Student: A phenylalanine stands out on this target, a DUF4180 domain-containing protein from Bacteroidota, in a mostly helical site edged with charges.

Target: MEIQFEFYENGETKVAELLSRTLIHSAAEMLDIMMGAYYQGASSLIIHQGHLSGSFFDLKTGVAGDILQKFSTYRMRLAIIGKFDNFSSKSLADFIRESNKFGRINFCGNIEEARLALSK

Starting minibinder, 67 residues: MSEKGKKRLEAFLKKQGLTYEEFKEKAKEDPEEQALLFKVFLYSNPDPELELSDEEVEEVIEEVLND

Predicted structure:
Amino acid sequence: MEIQFEFYENGETKVAELLSRTLIHSAAEMLDIMMGAYYQGASSLIIHQGHLSGSFFDLKTGVAGDILQKFSTYRMRLAIIGKFDNFSSKSLADFIRESNKFGRINFCGNIEEARLALSK
Amino acid sequence: MSEKGKKRLEAFLKKQGLTYEEFKEKAKEDPEEQALLFKVFLYSNPDPELELSDEEVEEVIEEVLND
Repeated sequence: MEIQFEFYENGETKVAELLSRTLIHSAAEMLDIMMGAYYQGASSLIIHQGHLSGSFFDLKTGVAGDILQKFSTYRMRLAIIGKFDNFSSKSLADFIRESNKFGRINFCGNIEEARLALSK
Repeated sequence: MSEKGKKRLEAFLKKQGLTYEEFKEKAKEDPEEQALLFKVFLYSNPDPELELSDEEVEEVIEEVLND
């Protein structure tokens, strides 16, 4: 399957935004996309909330933790654009807050916020 | 380290496939990220009898760094 990105120059870094309409169910699928961006010179990835299956937001599946581990291992950063101001559980709210604090995975409301988060 | 902290850390390390010494090396490199990964493990695998607060997670990481 051909994966398409739009690229941004974000200061001294290159950021890839995932354009393909695909649904990511697992850390393995995310790794394929992440490495596709990496091979095209990006050090950071932007996706939209709709790219993630519901399993990501159900912490007991382990998908979010596994994805975080992949980005940590490969020293890449992620921003997810979506609406995150109405949490379905305390654990998910805690995860989002802590994740935004450390900046490996960033939950943002729009592309401008995503690019700012990834510029830090 | 508390008994709760030790048990939860052991479970985390088993899932990660890491020895304690390997984890210690990772925590030296980036203690904040290892704390985040541990917290996400705890959020994903809740245990009401062995619940750790965010402060207790930070204490576990700090004790590993000083061990």

How do they meet?

Tutor: All structures and binding effects here are computed, not measured. That ring is the target's Phe102. The binder's third helix lays Leu36, Leu37, Val40 and Tyr43 across a patch formed by it, Leu59, Leu68 and Phe95. Each round's substitutions are made in the binder and compared with the reference, the best design so far.

Student: What happens with Glu29Asn, Glu32Leu and Tyr43Asn?

Tutor: They bring a large predicted loss, with no reliable placement on the target. In the reference, Glu29 pairs with the target's Arg75, Glu32 rests against Phe102, and Tyr43 covers Leu59, Asp94 and Phe95. Giving up a charge pair and a broad ring could both matter.

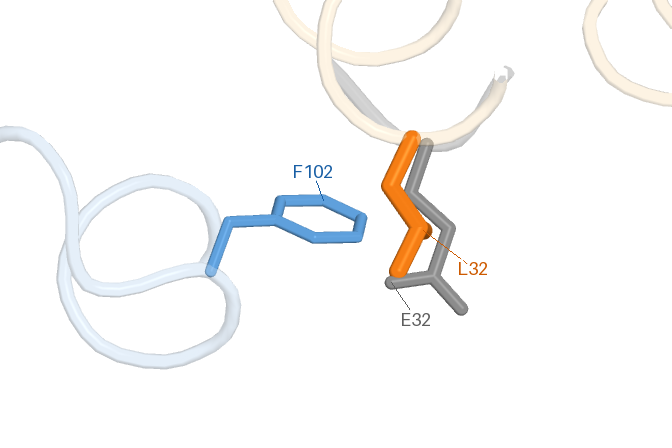
Glu32Leu overlaid on the reference pose by target Phe102, with the old side chain gray, the new orange and target residues blue. Here and below, any dashes link polar atoms that lie close in one sampled model; the text goes by what most predictions agree on, which may be fewer bonds.

Student: And Glu33Ser with Leu36Arg?

Tutor: Predicted affinity falls sharply and the binder moves. Ser33 loses the glutamate's links to the target's Ser72 and Arg104. Arg36 pairs with Glu98, but nears the positive Lys101 and leaves Leu68, which probably suits leucine's hydrocarbon better.

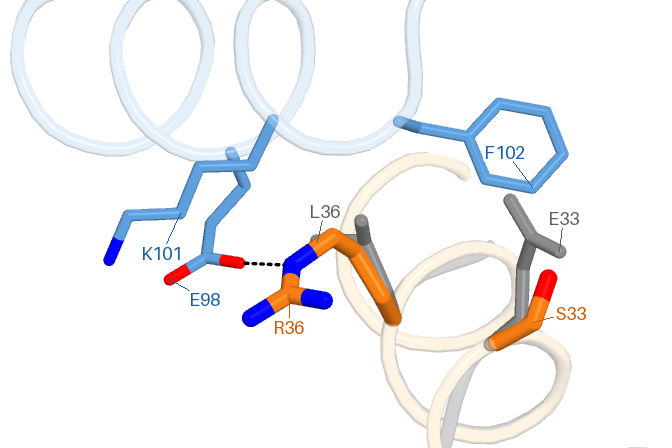
Leu36Arg and Glu33Ser with target Glu98, Lys101 and Phe102.

Student: What about Glu32Arg and Lys39Phe?

Tutor: That ranks far worse, and no dependable complex emerges. Phenylalanine cannot keep Lys39's salt bridge to the target's Glu98, and the charge beside Phe102 is reversed. Either might be responsible.

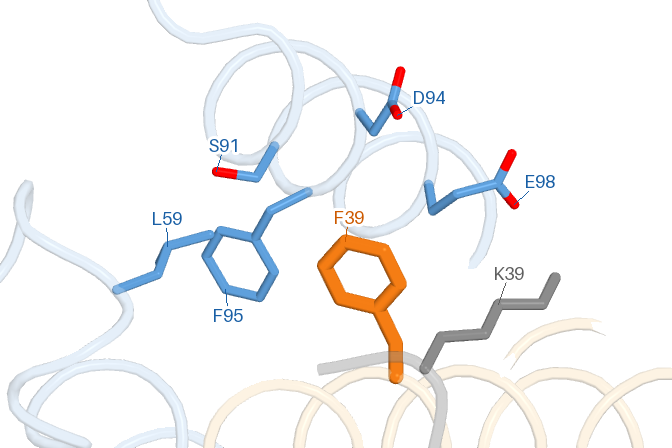
Lys39Phe with target Leu59, Ser91, Asp94, Phe95 and Glu98.

Student: Suppose we take Glu33Tyr, Leu36Tyr and Lys39Tyr.

Tutor: They are predicted to impair binding severely, leaving the docking uncertain. Tyrosines cannot replace the salt bridges to the target's Arg104 and Glu98, and may crowd the space Leu36 fills.

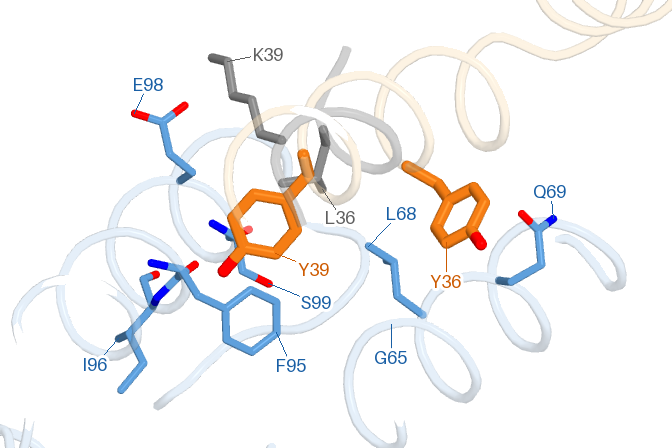
Leu36Tyr and Lys39Tyr overlaid on the reference pose near target Leu68, Phe95 and Glu98.

Student: How do Gln16Asn, Leu37Ser and Val40Glu fare?

Tutor: The set is predicted to be very harmful, with no trustworthy pose. Originally Gln16 hydrogen-bonds to the target's Gln69, Leu37 touches Leu68 and Gln69, and Val40 meets Phe95. Burying a carboxylate against that ring would plausibly be costly.

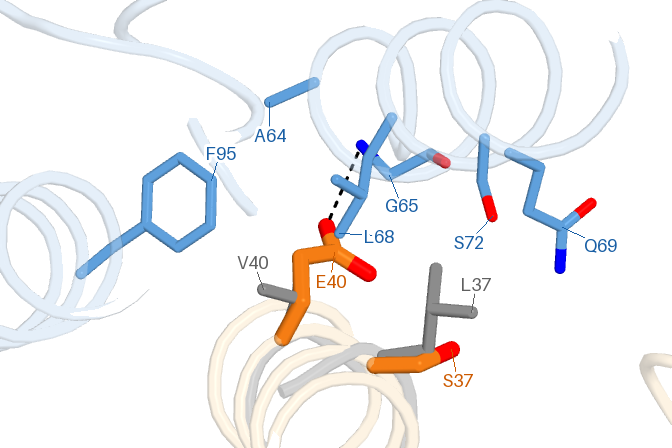
Val40Glu and Leu37Ser near target Leu68, Gln69 and Phe95.

Student: What of Glu33Asp, Leu37Asn and Ser44Ala?

Tutor: Predicted affinity rises, and this becomes the reference. Asp33 keeps the bonds to the target's Ser72 and Arg104 and touches Phe102. Asn37 retains leucine's neighbours, adding hydrogen bonds to Ser72 and the Gln69 backbone. Ala44 trades a hydrogen bond to Leu59's backbone for nonpolar contact with that residue. Elsewhere, binder Lys26 and Gln34 bond to Thr73 and Gln69. The added polar links may help, though no substitution is isolated.

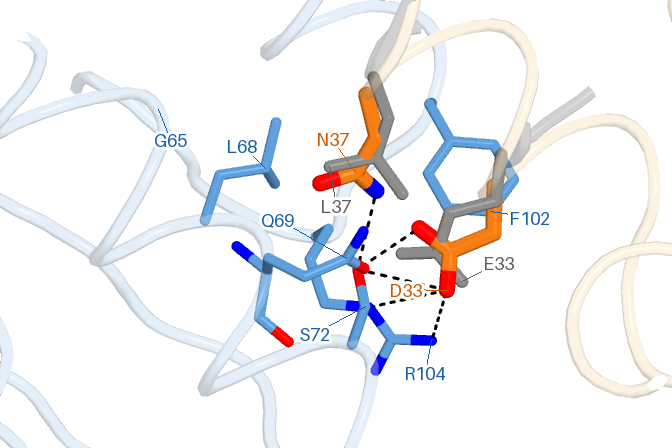
Leu37Asn and Glu33Asp with target Leu68, Gln69, Ser72, Phe102 and Arg104.

Student: From there, what do Asp33Glu and Asn37Phe do?

Tutor: They give a predicted gain and are carried forward. The binder resettles, with Phe37 spanning the target's Leu68, Ser72 and Phe102 in place of asparagine's hydrogen bonds. Glu33 touches Phe102 but loses Ser72 and Arg104. I infer that the ring's nonpolar coverage outweighs the missing polar links.

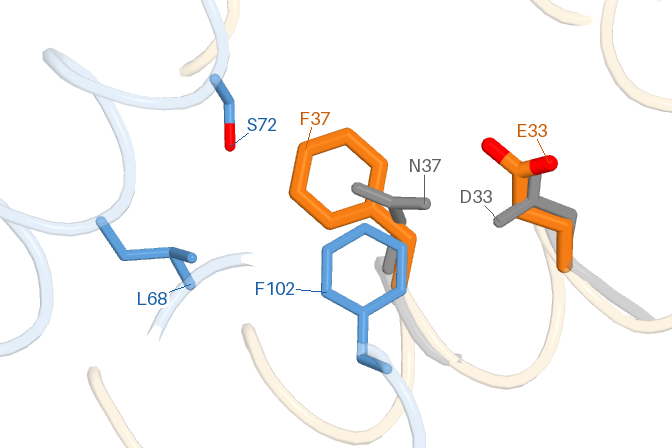
Asn37Phe and Asp33Glu with target Leu68, Ser72 and Phe102.

Student: And Phe37Trp, Tyr43Ile and Pro46Ile?

Tutor: The variant ranks much worse and sits differently. Trp37 only grazes the target's Leu68, Ile43 keeps Asp94 and Phe95 but loses Glu98, and Ile46 gives up the loop proline's contact with Leu59. Binder Val40 also leaves Leu68, so tryptophan may be too bulky for close seating.

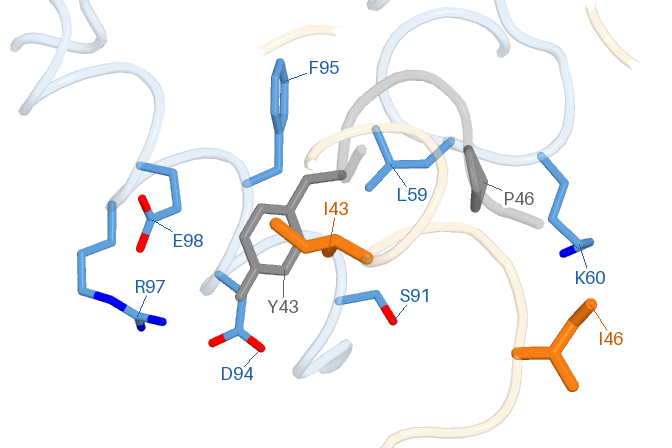
Tyr43Ile and Pro46Ile near target Leu59, Asp94, Phe95 and Glu98.

Student: What follows from Gln16Val, Val40Ile and Ala44Glu?

Tutor: A steep predicted loss, with the binder repositioned. Val40 reaches the target's Leu68, Phe95, Glu98, Ser99 and Phe102, whereas Ile40 keeps only Phe95, perhaps because the space is tight. Glu44 leaves Phe95 for Leu59 and Gly62, and bonds to the Gly65 backbone. Position 16 is marginal before and after.

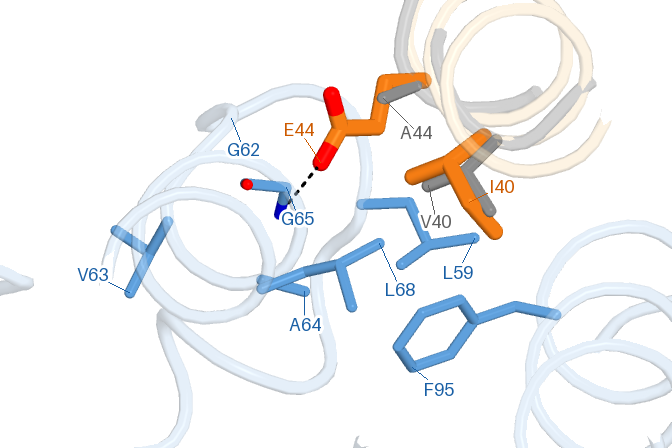
Ala44Glu and Val40Ile with target Leu59, Gly62, Gly65, Leu68 and Phe95.

Student: How about Gln16Asn, Glu33Ile and Asn45Arg?

Tutor: Predicted affinity drops steeply, and the binder finds no convincing position. Glu33 lies against the target's Phe102, while Gln16 and the loop's Asn45 hardly reach the target. These modest contacts don't explain the result.

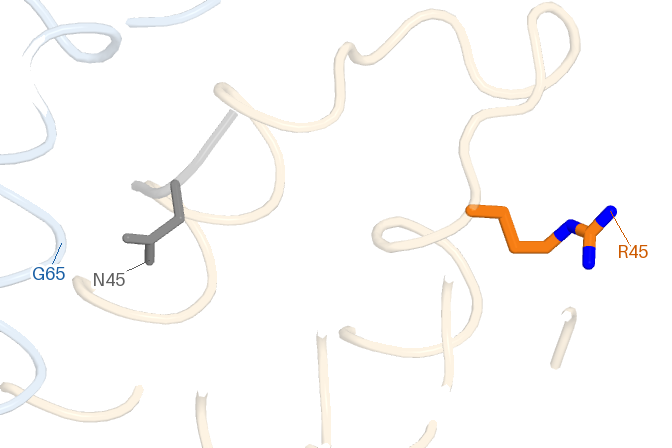
Asn45Arg overlaid on the reference pose by target Gly65.

Student: And Glu33Arg, Tyr43Phe and Asn45Asp?

Tutor: They are predicted to be strongly harmful, and the complex is unresolved. Arg33 could repel the target's Arg104, while Phe43 lacks tyrosine's hydroxyl near Asp94 and Glu98. Asp45 adds charge near Gly65. Their effects cannot be separated.

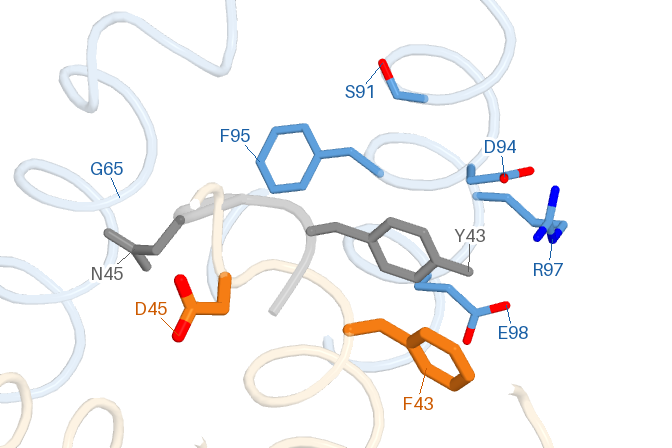
Tyr43Phe and Asn45Asp overlaid on the reference pose near target Gly65, Asp94, Phe95 and Glu98.

Student: What about Leu36Phe, Val40Arg and Ala44Val?

Tutor: This ranks far below the reference, without a credible pose. Each enlarges a residue facing the target: Leu36 at Phe102, Val40 between Leu68 and Phe95, and Ala44 at Gly65. A long, charged arginine seems especially ill-suited to valine's nonpolar seat.

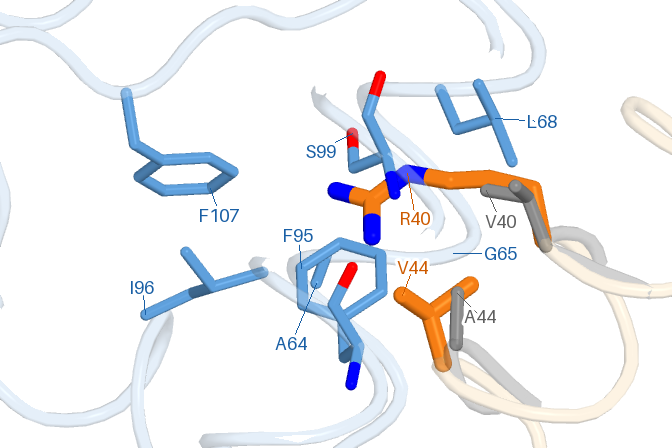
Val40Arg and Ala44Val overlaid on the reference pose near target Gly65, Leu68 and Phe95.

Student: What comes of Glu32Ala, Ala44Gln and Pro48Glu?

Tutor: They are predicted to be helpful, making a new reference. Ala32 touches the target's Phe102, where the glutamate has no lasting contact. Gln44 leaves Phe95 to lie along Leu59 and Gly62, bonding to the Gly65 backbone. Position 48 stays clear of the target. As the binder adjusts, its Glu33 regains Arg104 and Leu36 regains Leu68, though Lys15 loses Asp66. Glu44 makes the same contacts as Gln44 in a much poorer design, so those alone cannot explain the gain.

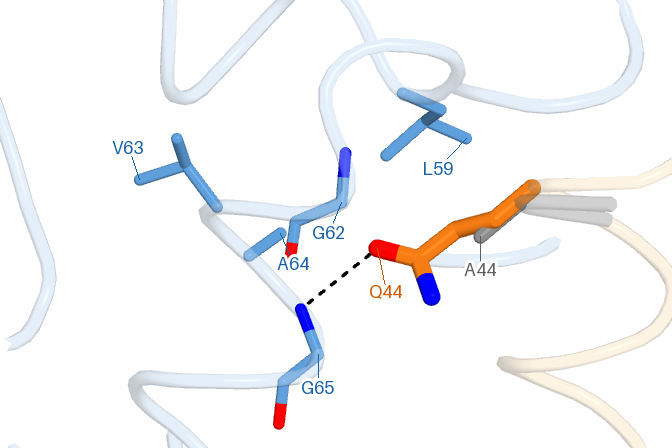
Ala44Gln with target Leu59, Gly62, Val63, Ala64 and Gly65.

Student: And Ala32Val with Asp54Asn?

Tutor: They are predicted to impair binding greatly. Val32 still meets the target's Phe102. Asp54, on the binder's fourth helix, pairs with Arg97 despite the nearby negative Glu98, while neutral Asn54 scarcely reaches either. The lost salt bridge may contribute, as may binder Val40 parting from Leu68.

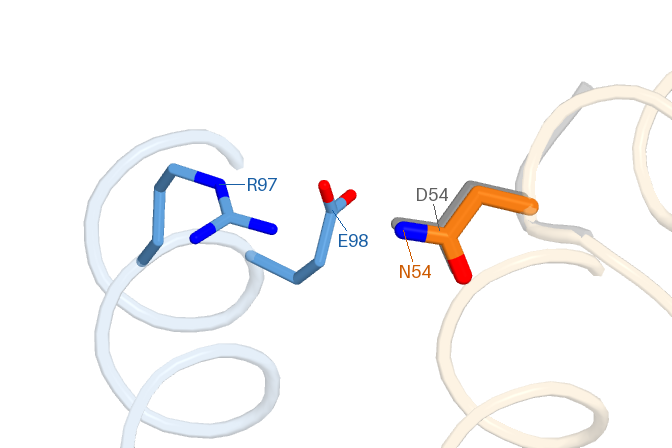
Asp54Asn with target Arg97 and Glu98.

Student: How do Ala32Tyr, Ala35Leu and Leu36Met compare?

Tutor: Predicted affinity falls. Tyr32 only brushes the target's Phe102, and position 35 stays out of contact. Met36 keeps leucine's partners and adds Ser99, yet the salt bridges to Arg104 and Arg97 disappear, which may account for the decline.

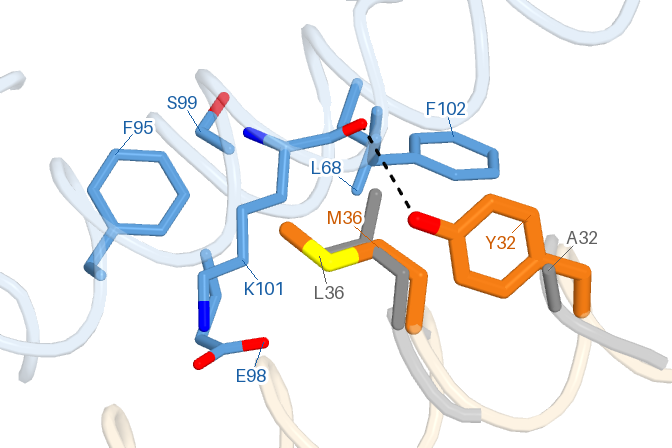
Leu36Met and Ala32Tyr with target Leu68, Glu98, Ser99 and Phe102.

Student: What about Ala32Gln, Leu36Gln and Asp54Glu?

Tutor: The result is a large predicted loss, with no reliable arrangement. Polar amides replace nonpolar groups against the target's Phe102 and Leu68, a likely mismatch. Glu54 keeps the charge that pairs with Arg97 but changes its reach.

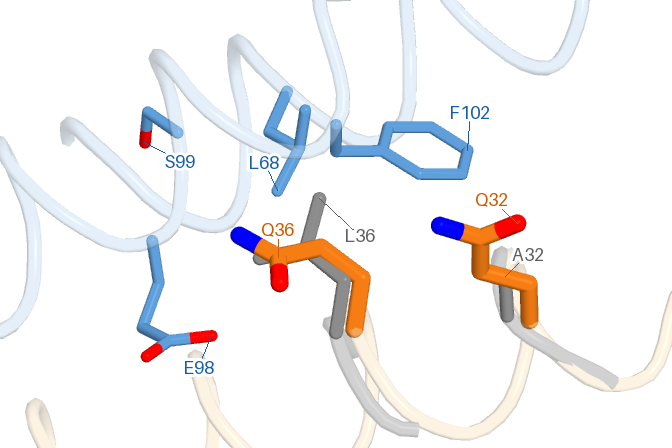
Leu36Gln and Ala32Gln with target Leu68, Glu98, Ser99 and Phe102.

Student: Which design comes out best?

Tutor: The one from round thirteen, which ranks far better than the start and has a confidently predicted interface. Overall it carries Glu32Ala, Leu37Phe, Ser44Gln and Pro48Glu.

Final sequence: MSEKGKKRLEAFLKKQGLTYEEFKEKAKEDPAEQALFFKVFLYQNPDEELELSDEEVEEVIEEVLND

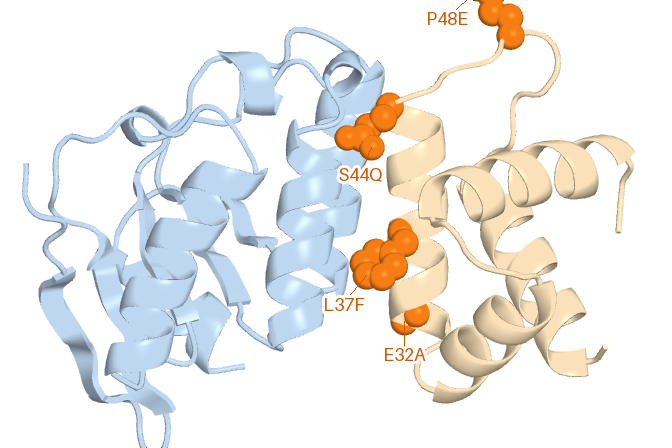
The final complex, with the target pale blue, the binder pale orange and side chains differing from the start as orange spheres.

Student: So what does this target want?

Tutor: The predictions favor a helix fitted closely over the target's Leu68, Phe95 and Phe102. On the binder, that means leucine at 36, phenylalanine at 37, compact valine at 40 and tyrosine at 43, flanked by small alanine at 32 and glutamine at 44 reaching the Gly65 backbone. Around the rim they favor complementary charges: an acid at 33 for Arg104, lysine at 39 for Glu98 and aspartate at 54 for Arg97. They disfavor charge or extra bulk at 36 and 40, tryptophan at 37, and removing those rim charges. Since the substitutions always come in groups, each single preference remains an inference.